A phenylalanine on a loop near the start of the chain was the landmark of this site. It belonged to a DUF2794 domain-containing protein from Brevundimonas, and nearby lay a strand edge and a helix bearing an arginine.

The target sequence, possibly a single domain, was: MSMNPHETGPQIGPVFFDRRELDPILKVYGRMVAQGEWRDYAMAGHKDFAEFAVFRRTGDAPAYRIEKRPALQTRQGQWAVIGEGGQVLRRGRDLPQVLRVFDARRFQVVE

The starting binder was a nanobody, numbered here sequentially rather than by an antibody scheme: EVQLVESGGGLVQAGGSLRLSCVASGIGANVDGMAWYRQPPGNERDWVATIILKNIQYADSVKGRFTVSRDNAKNTLYLQMNSLEPEDTATYYCWDIFNDIWGQGTLVTVSS

Folding the sequences together gives this model.
Amino acid sequence: MSMNPHETGPQIGPVFFDRRELDPILKVYGRMVAQGEWRDYAMAGHKDFAEFAVFRRTGDAPAYRIEKRPALQTRQGQWAVIGEGGQVLRRGRDLPQVLRVFDARRFQVVE
Amino acid sequence: EVQLVESGGGLVQAGGSLRLSCVASGIGANVDGMAWYRQPPGNERDWVATIILKNIQYADSVKGRFTVSRDNAKNTLYLQMNSLEPEDTATYYCWDIFNDIWGQGTLVTVSS
Repeated sequence: MSMNPHETGPQIGPVFFDRRELDPILKVYGRMVAQGEWRDYAMAGHKDFAEFAVFRRTGDAPAYRIEKRPALQTRQGQWAVIGEGGQVLRRGRDLPQVLRVFDARRFQVVE
Repeated sequence: EVQLVESGGGLVQAGGSLRLSCVASGIGANVDGMAWYRQPPGNERDWVATIILKNIQYADSVKGRFTVSRDNAKNTLYLQMNSLEPEDTATYYCWDIFNDIWGQGTLVTVSS
């Protein structure tokens, strides 16, 4: 049997990150780990969204969540970064642009 | 061109075990982002499990009974199915999430 997921309907199982989406997320994660800001991550897929949560210490509540909601792509954008209080720090259609919320500290460091 | 081939299905009595394999082949093949789905006879395809990088997630109906693993050296994804029940009867498919490629499936029949 040959099956194409996008031909069978909008939701078969949870939402996932693909490789092209994970690569830039992992690049930010690696940089933040190197800076001592983050120590661990977790991923979860849900019916309507996927999330990549990052932690300052293993076992704590997430410091940030990177969220993919495909249904919003044609509106405010499927990508968001969510802060500790549940607030949306940035939302958009372009993942690299949304991830720039994590770049502010780079411009403040004197080498 | 990545191809996936599932194997290991068969007839087993309730309470039994089976281990399914999904071998990825072709240029650029890997098993870094994979899922298992199943399609019971006459029913829609259901999600079973996902393994993406270090993260593993299971459907509630199989937690504690099924285990996903991989062998990166062999580009092989496994599904260990224990304590099988008749409702686990289905064709089982692996899905390469990153390349959007499906295997052709392997039939598992659990008799009571």

All structures and binding outcomes were computational predictions, and none was measured.

That phenylalanine, the target's Phe16, was surrounded by the nanobody's Thr50, Ile52, Trp95 and Ile97. CDR2 ran along the target's strand, where the binder's Lys54 formed a salt bridge with Asp40. Each candidate was made from the best design so far, the baseline, and compared with it. Throughout, edited residues are the nanobody's, and the partners they touch are the target's.

The first candidate had phenylalanine in place of Thr50, which rested against Phe16, and asparagine in place of Asp100, which had no lasting partner. It scored far below the baseline, with no reliable binding pose. A second ring may have crowded Phe16, though the edits were not tested separately.

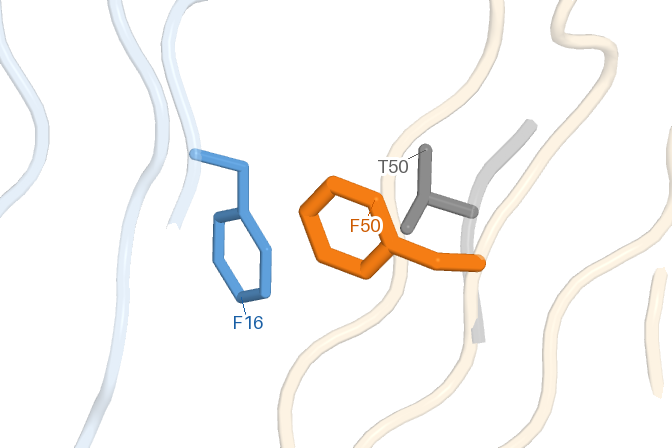
Phenylalanine (orange, the new side chain) in place of Thr50 (gray, the old), beside the target's Phe16 (blue). These views use one predicted model apiece and draw its polar contacts as dashes; the discussion ignores those that don't recur across predictions.

Next came threonine in place of Val31 in CDR1 and proline in place of Ile56 in CDR2, neither in steady contact with the target. The pair scored far below the baseline and could not be placed with confidence. Contacts did not explain this; proline may have distorted the backbone of CDR2.

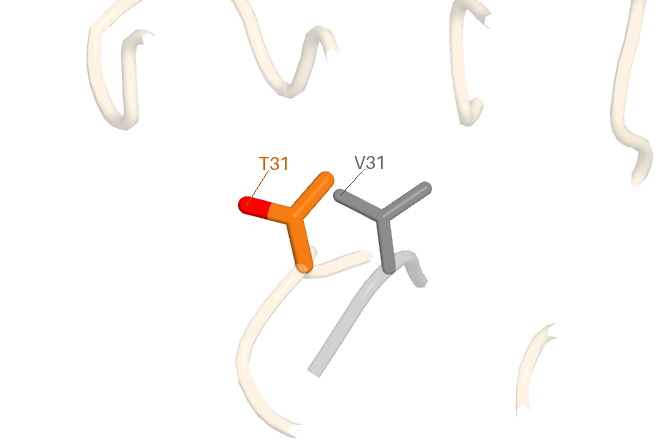
Threonine in place of Val31, with no target residue near enough to draw.

The third candidate put glutamine in place of Ile52, phenylalanine in place of Leu53 and leucine in place of Phe98. Ile52 had touched Phe16 and Met43, Leu53 had grazed Leu22, Leu26 and Tyr41, and Phe98 had covered Asp18, Arg19 and Leu22. It scored far above the baseline, and all three edits were kept. Gln52 held Met43, Leu98 held Arg19, and Phe53 settled against Leu22, although the binder's Asn55 lost a hydrogen bond. Moving the aromatic ring from CDR3 to CDR2 may have suited that greasy patch, but credit belonged to the trio.

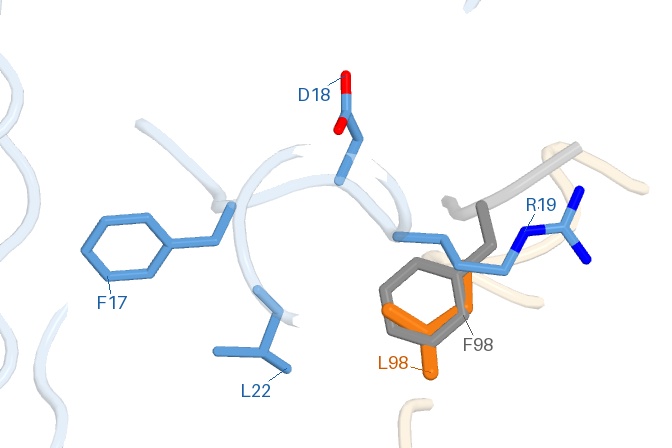
Leucine in place of Phe98, near the target's Asp18, Arg19 and Leu22.

Then came leucine in place of Phe53, glutamate in place of Gln57 and threonine in place of Asn99. The old residues had respectively touched Leu22, hydrogen-bonded to the Gly45 backbone and hydrogen-bonded to Arg19. This scored below the baseline. The pose shifted, Leu53 moved to Leu26, Tyr41 and Met43, and Glu57 kept its bond. Thr99 only brushed Arg19, so a weaker hold on that arginine was one plausible cost.

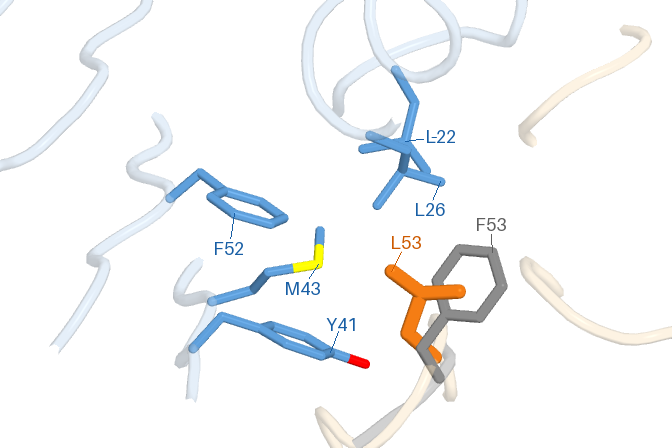
Leucine in place of Phe53, among the target's Leu22, Leu26, Tyr41 and Met43.

The fifth candidate had alanine in place of Gln52, valine in place of Gln57 and tryptophan in place of Leu98, at the contacts with Met43, Gly45 and Arg19 respectively. It fell far below the baseline, without a dependable pose. Valine has no side-chain hydrogen bond to offer, and tryptophan may have been too bulky.

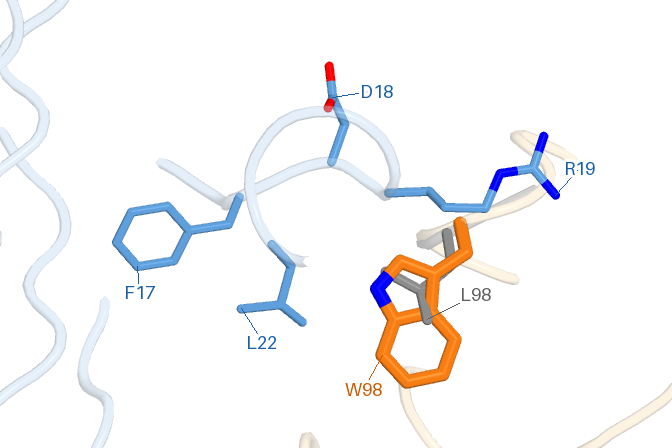
Tryptophan in place of Leu98, overlaid on the baseline pose near the target's Asp18, Arg19 and Leu22.

In CDR3, valine in place of Ile97 came with proline in place of Leu98 and tyrosine in place of Asp100. Those residues had met Phe16, Arg19 and, faintly, Gly9. The result scored far below the baseline, and no convincing complex emerged. Less cover for Phe16 or a kinked loop could have been responsible.

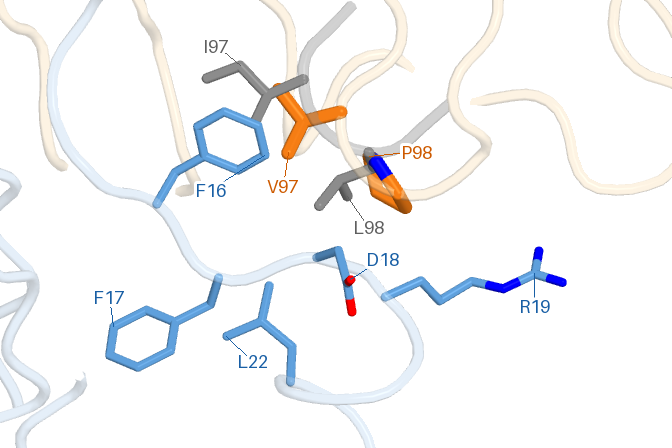
Proline in place of Leu98 and valine in place of Ile97, near the target's Phe16, Arg19 and Leu22.

The seventh candidate carried only isoleucine in place of Phe53, the ring against Leu22. It scored far below the baseline, with its pose unresolved. Hydrophobicity alone was evidently not enough. Since leucine here had allowed a pose, isoleucine's branch next to the backbone may have fitted poorly.

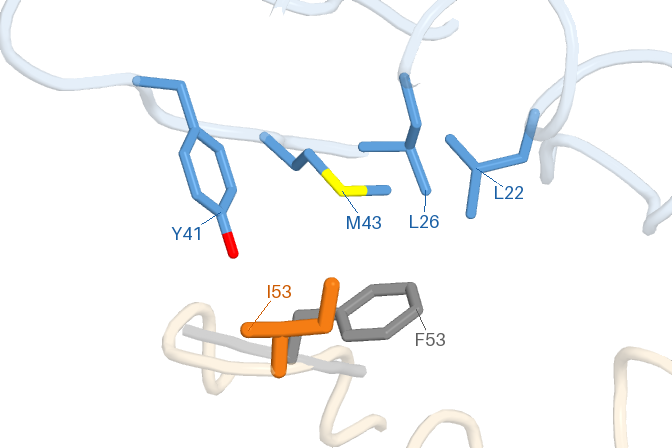
Isoleucine in place of Phe53, overlaid on the baseline pose near the target's Leu22, Leu26, Tyr41 and Met43.

Another single edit put tyrosine in place of Asn99, the hydrogen-bond partner of Arg19. It came in far below the baseline and gave no trustworthy pose. A large ring probably could not reproduce that short polar contact.

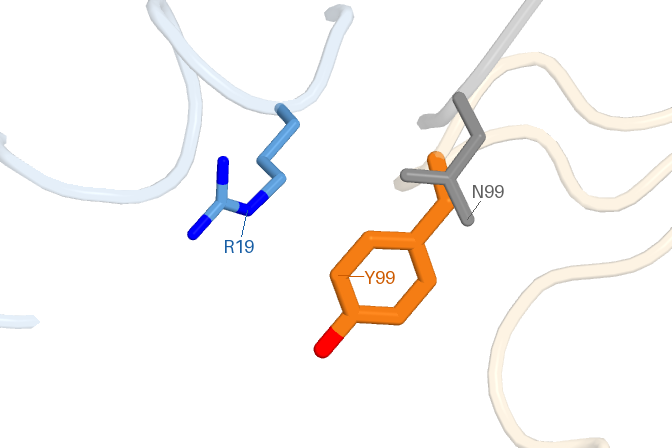
Tyrosine in place of Asn99, beside the target's Arg19.

The ninth candidate combined valine in place of Gln57, which bonded to Gly45, with phenylalanine in place of Asp100, which skimmed Gly9. It scored far below the baseline, and its placement was uncertain. Both edits traded polar groups for greasy ones, and losing the bond to the strand was a possible cause.

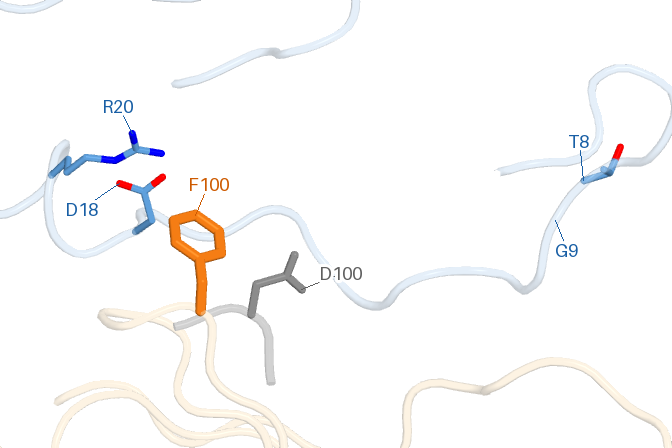
Phenylalanine in place of Asp100, near the target's Gly9, Asp18 and Arg20.

Back in CDR2, alanine in place of Thr50, against Phe16, was paired with aspartate in place of Asn55, against Met43. This scored above the baseline and replaced it. In a shifted pose, Ala50 still touched Phe16 and the binder's Gln52 now reached it too. Asp55 lay against Ala42 and Met43 and hydrogen-bonded to the Met43 backbone. Extra room at Phe16 and a firmer hold on the strand may both have helped.

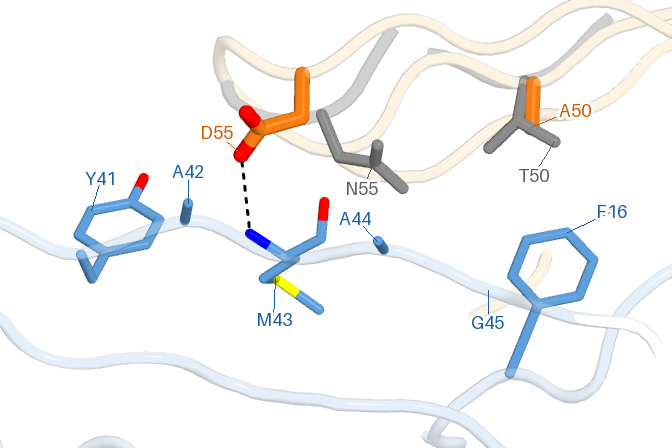
Aspartate in place of Asn55 and alanine in place of Thr50, near the target's Phe16, Ala42 and Met43.

The same positions then received valine in place of Ala50, by Phe16, and isoleucine in place of Asp55, by Ala42 and Met43. The candidate scored far below the baseline, leaving no credible pose. Valine is about the size of the earlier threonine, so suspicion fell more on isoleucine, whose side chain cannot hydrogen-bond.

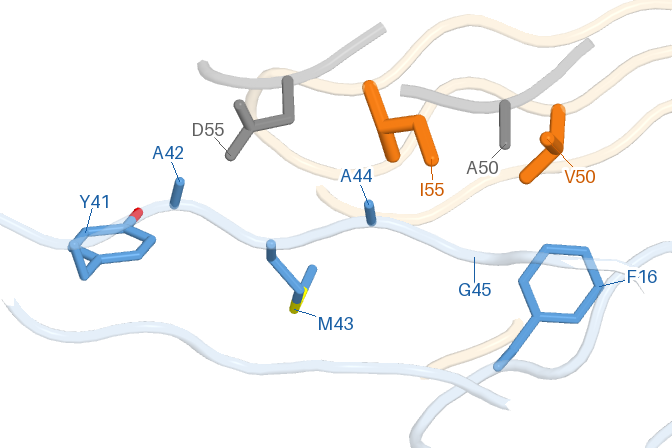
Isoleucine in place of Asp55 and valine in place of Ala50, near the target's Phe16, Ala42 and Met43.

The twelfth candidate had just aspartate in place of Asn99, which hydrogen-bonded to Arg19. It scored above the baseline and was carried forward. Asp99 lay against Arg19 and formed a salt bridge with it. With the shape nearly unchanged, the added charge was the likely benefit.

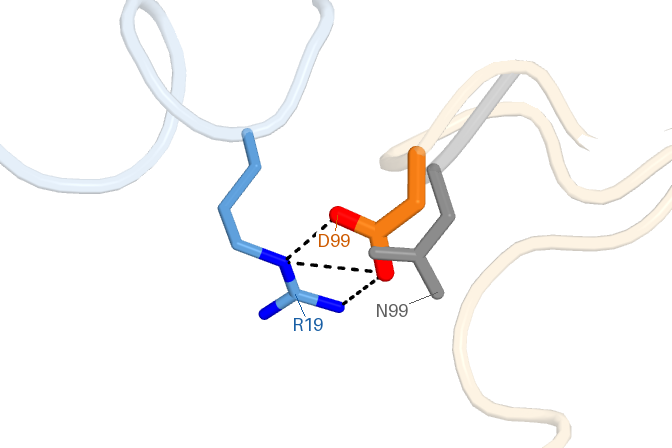
Aspartate in place of Asn99, beside the target's Arg19.

Next were methionine in place of Gln52, arginine in place of Lys54 and tyrosine in place of Asp99. Gln52 had touched Phe16 and Met43, Lys54 had held Asp40 and Tyr41, and Asp99 had paired with Arg19. Together they scored far below the baseline. Met52 and Arg54 preserved their contacts, whereas Tyr99 touched Arg19 without a salt bridge, the most visible loss.

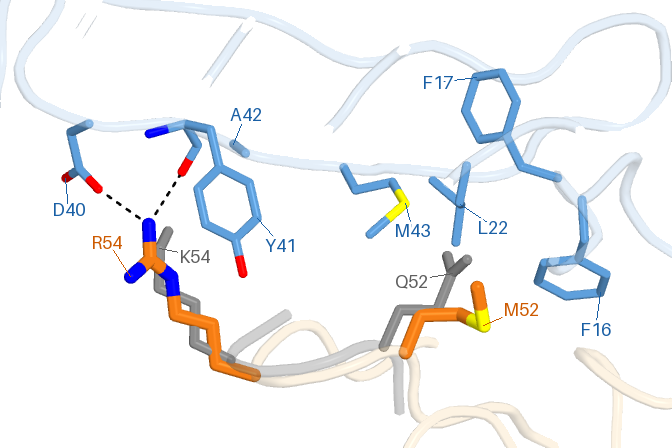
Methionine in place of Gln52 and arginine in place of Lys54, near the target's Phe16, Asp40, Tyr41 and Met43.

The fourteenth candidate put leucine in place of Gln52, by Phe16 and Met43, with alanine in place of Leu98 and serine in place of Asp99, both on Arg19. It landed far below the baseline. Leu52 added a contact with Ala44, but Ala98 lost a backbone hydrogen bond to Arg19, Ser99 lost touch altogether, and the binder's Asp55 loosened from the strand. Those losses apparently outweighed the gain.

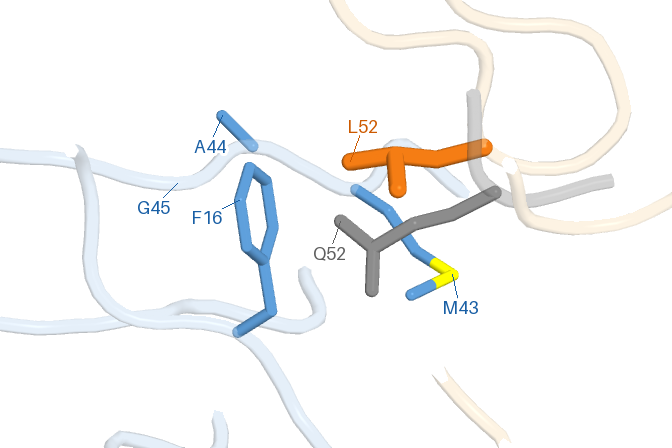
Leucine in place of Gln52, near the target's Phe16, Met43 and Ala44.

Serine in place of Asp55, on Ala42 and Met43, then came with glutamate in place of Asp100, which grazed His6. This scored far below the baseline. Ser55 kept the backbone bond but lost Ala42, and the binder's Lys54 lost its bond to Tyr41. The longer Glu100 reached Asp18, where like charges probably repelled.

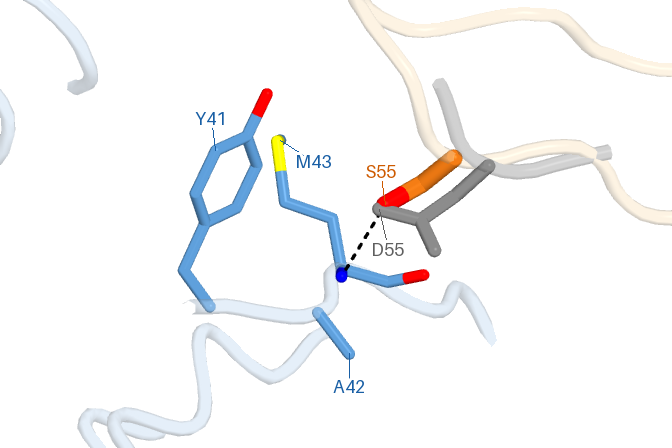
Serine in place of Asp55, near the target's Tyr41, Ala42 and Met43.

The sixteenth candidate had methionine in place of Asp55 and serine in place of Gln57, which had bonded to the backbones of Met43 and Gly45 respectively. It scored below the baseline. The pose shifted and both bonds vanished. Met55 still touched Ala42 and Met43, while Ser57 seemed too short to reach the strand.

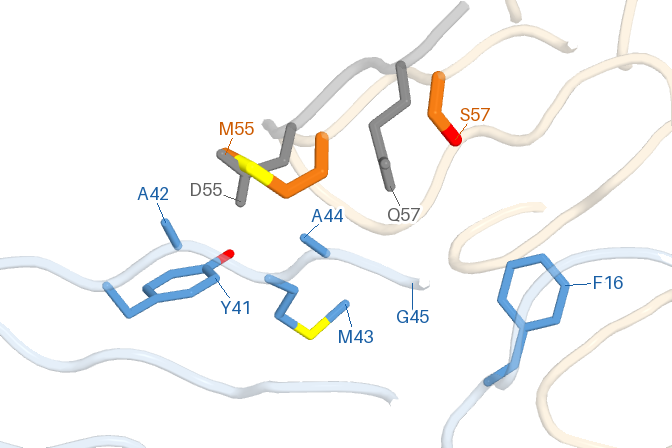
Methionine in place of Asp55 and serine in place of Gln57, along the target's strand from Tyr41 to Gly45.

In CDR1, glutamine in place of Asn30, which skimmed Arg19, was joined by alanine in place of Gly33, which had no steady partner. The pair scored above the baseline and was kept. The contacts at both positions were unchanged and offered no explanation, though alanine may have stiffened the loop.

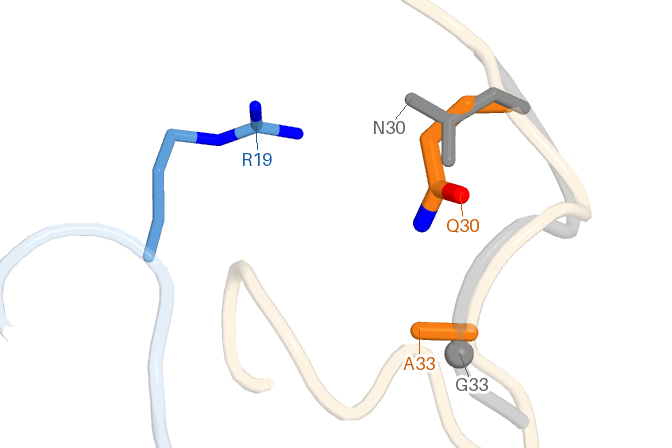
Glutamine in place of Asn30 and alanine in place of Gly33, with the target's Arg19.

That candidate was the best overall, scoring far above the starting design with a confidently predicted interface. It carried Gln30, Ala33, Ala50, Gln52, Phe53, Asp55, Leu98 and Asp99.

Its sequence was: EVQLVESGGGLVQAGGSLRLSCVASGIGAQVDAMAWYRQPPGNERDWVAAIQFKDIQYADSVKGRFTVSRDNAKNTLYLQMNSLEPEDTATYYCWDILDDIWGQGTLVTVSS

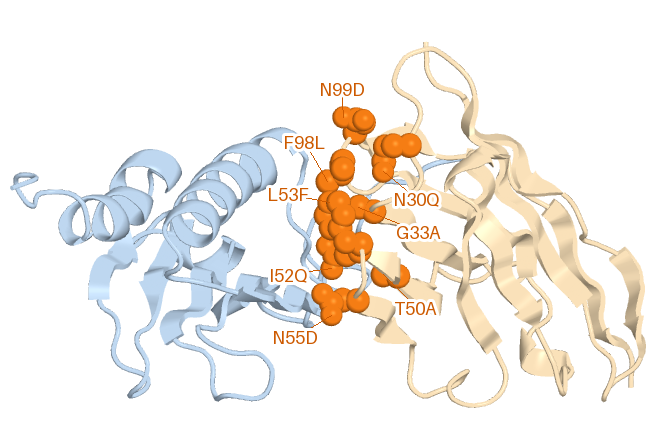
The final complex, with the target pale blue, the binder pale orange and the changed side chains as orange spheres.

So what did this target want? Around its Phe16, the predictions favored a small residue at binder position 50, enclosed by Gln52, Trp95 and Ile97. For its Leu22 and Met43, they favored an aromatic ring at 53. Along its strand, they favored polar side chains of the right reach: Lys54 for Asp40, and Asp55 and Gln57 for the backbones of Met43 and Gly45. For its Arg19, they favored Leu98 beside a short acid at 99. The binder's framework residues Tyr37, Arg45, Trp47 and Trp102 completed the modelled interface against the target's N-terminal stretch.

The predictions went against isoleucine at binder position 53 and tyrosine at 99. Less certainly, because those edits came in groups, they also disfavored bulk at 50, greasy side chains at 55 and 57, proline in the binding loops, and a longer acid at 100 near the target's Asp18.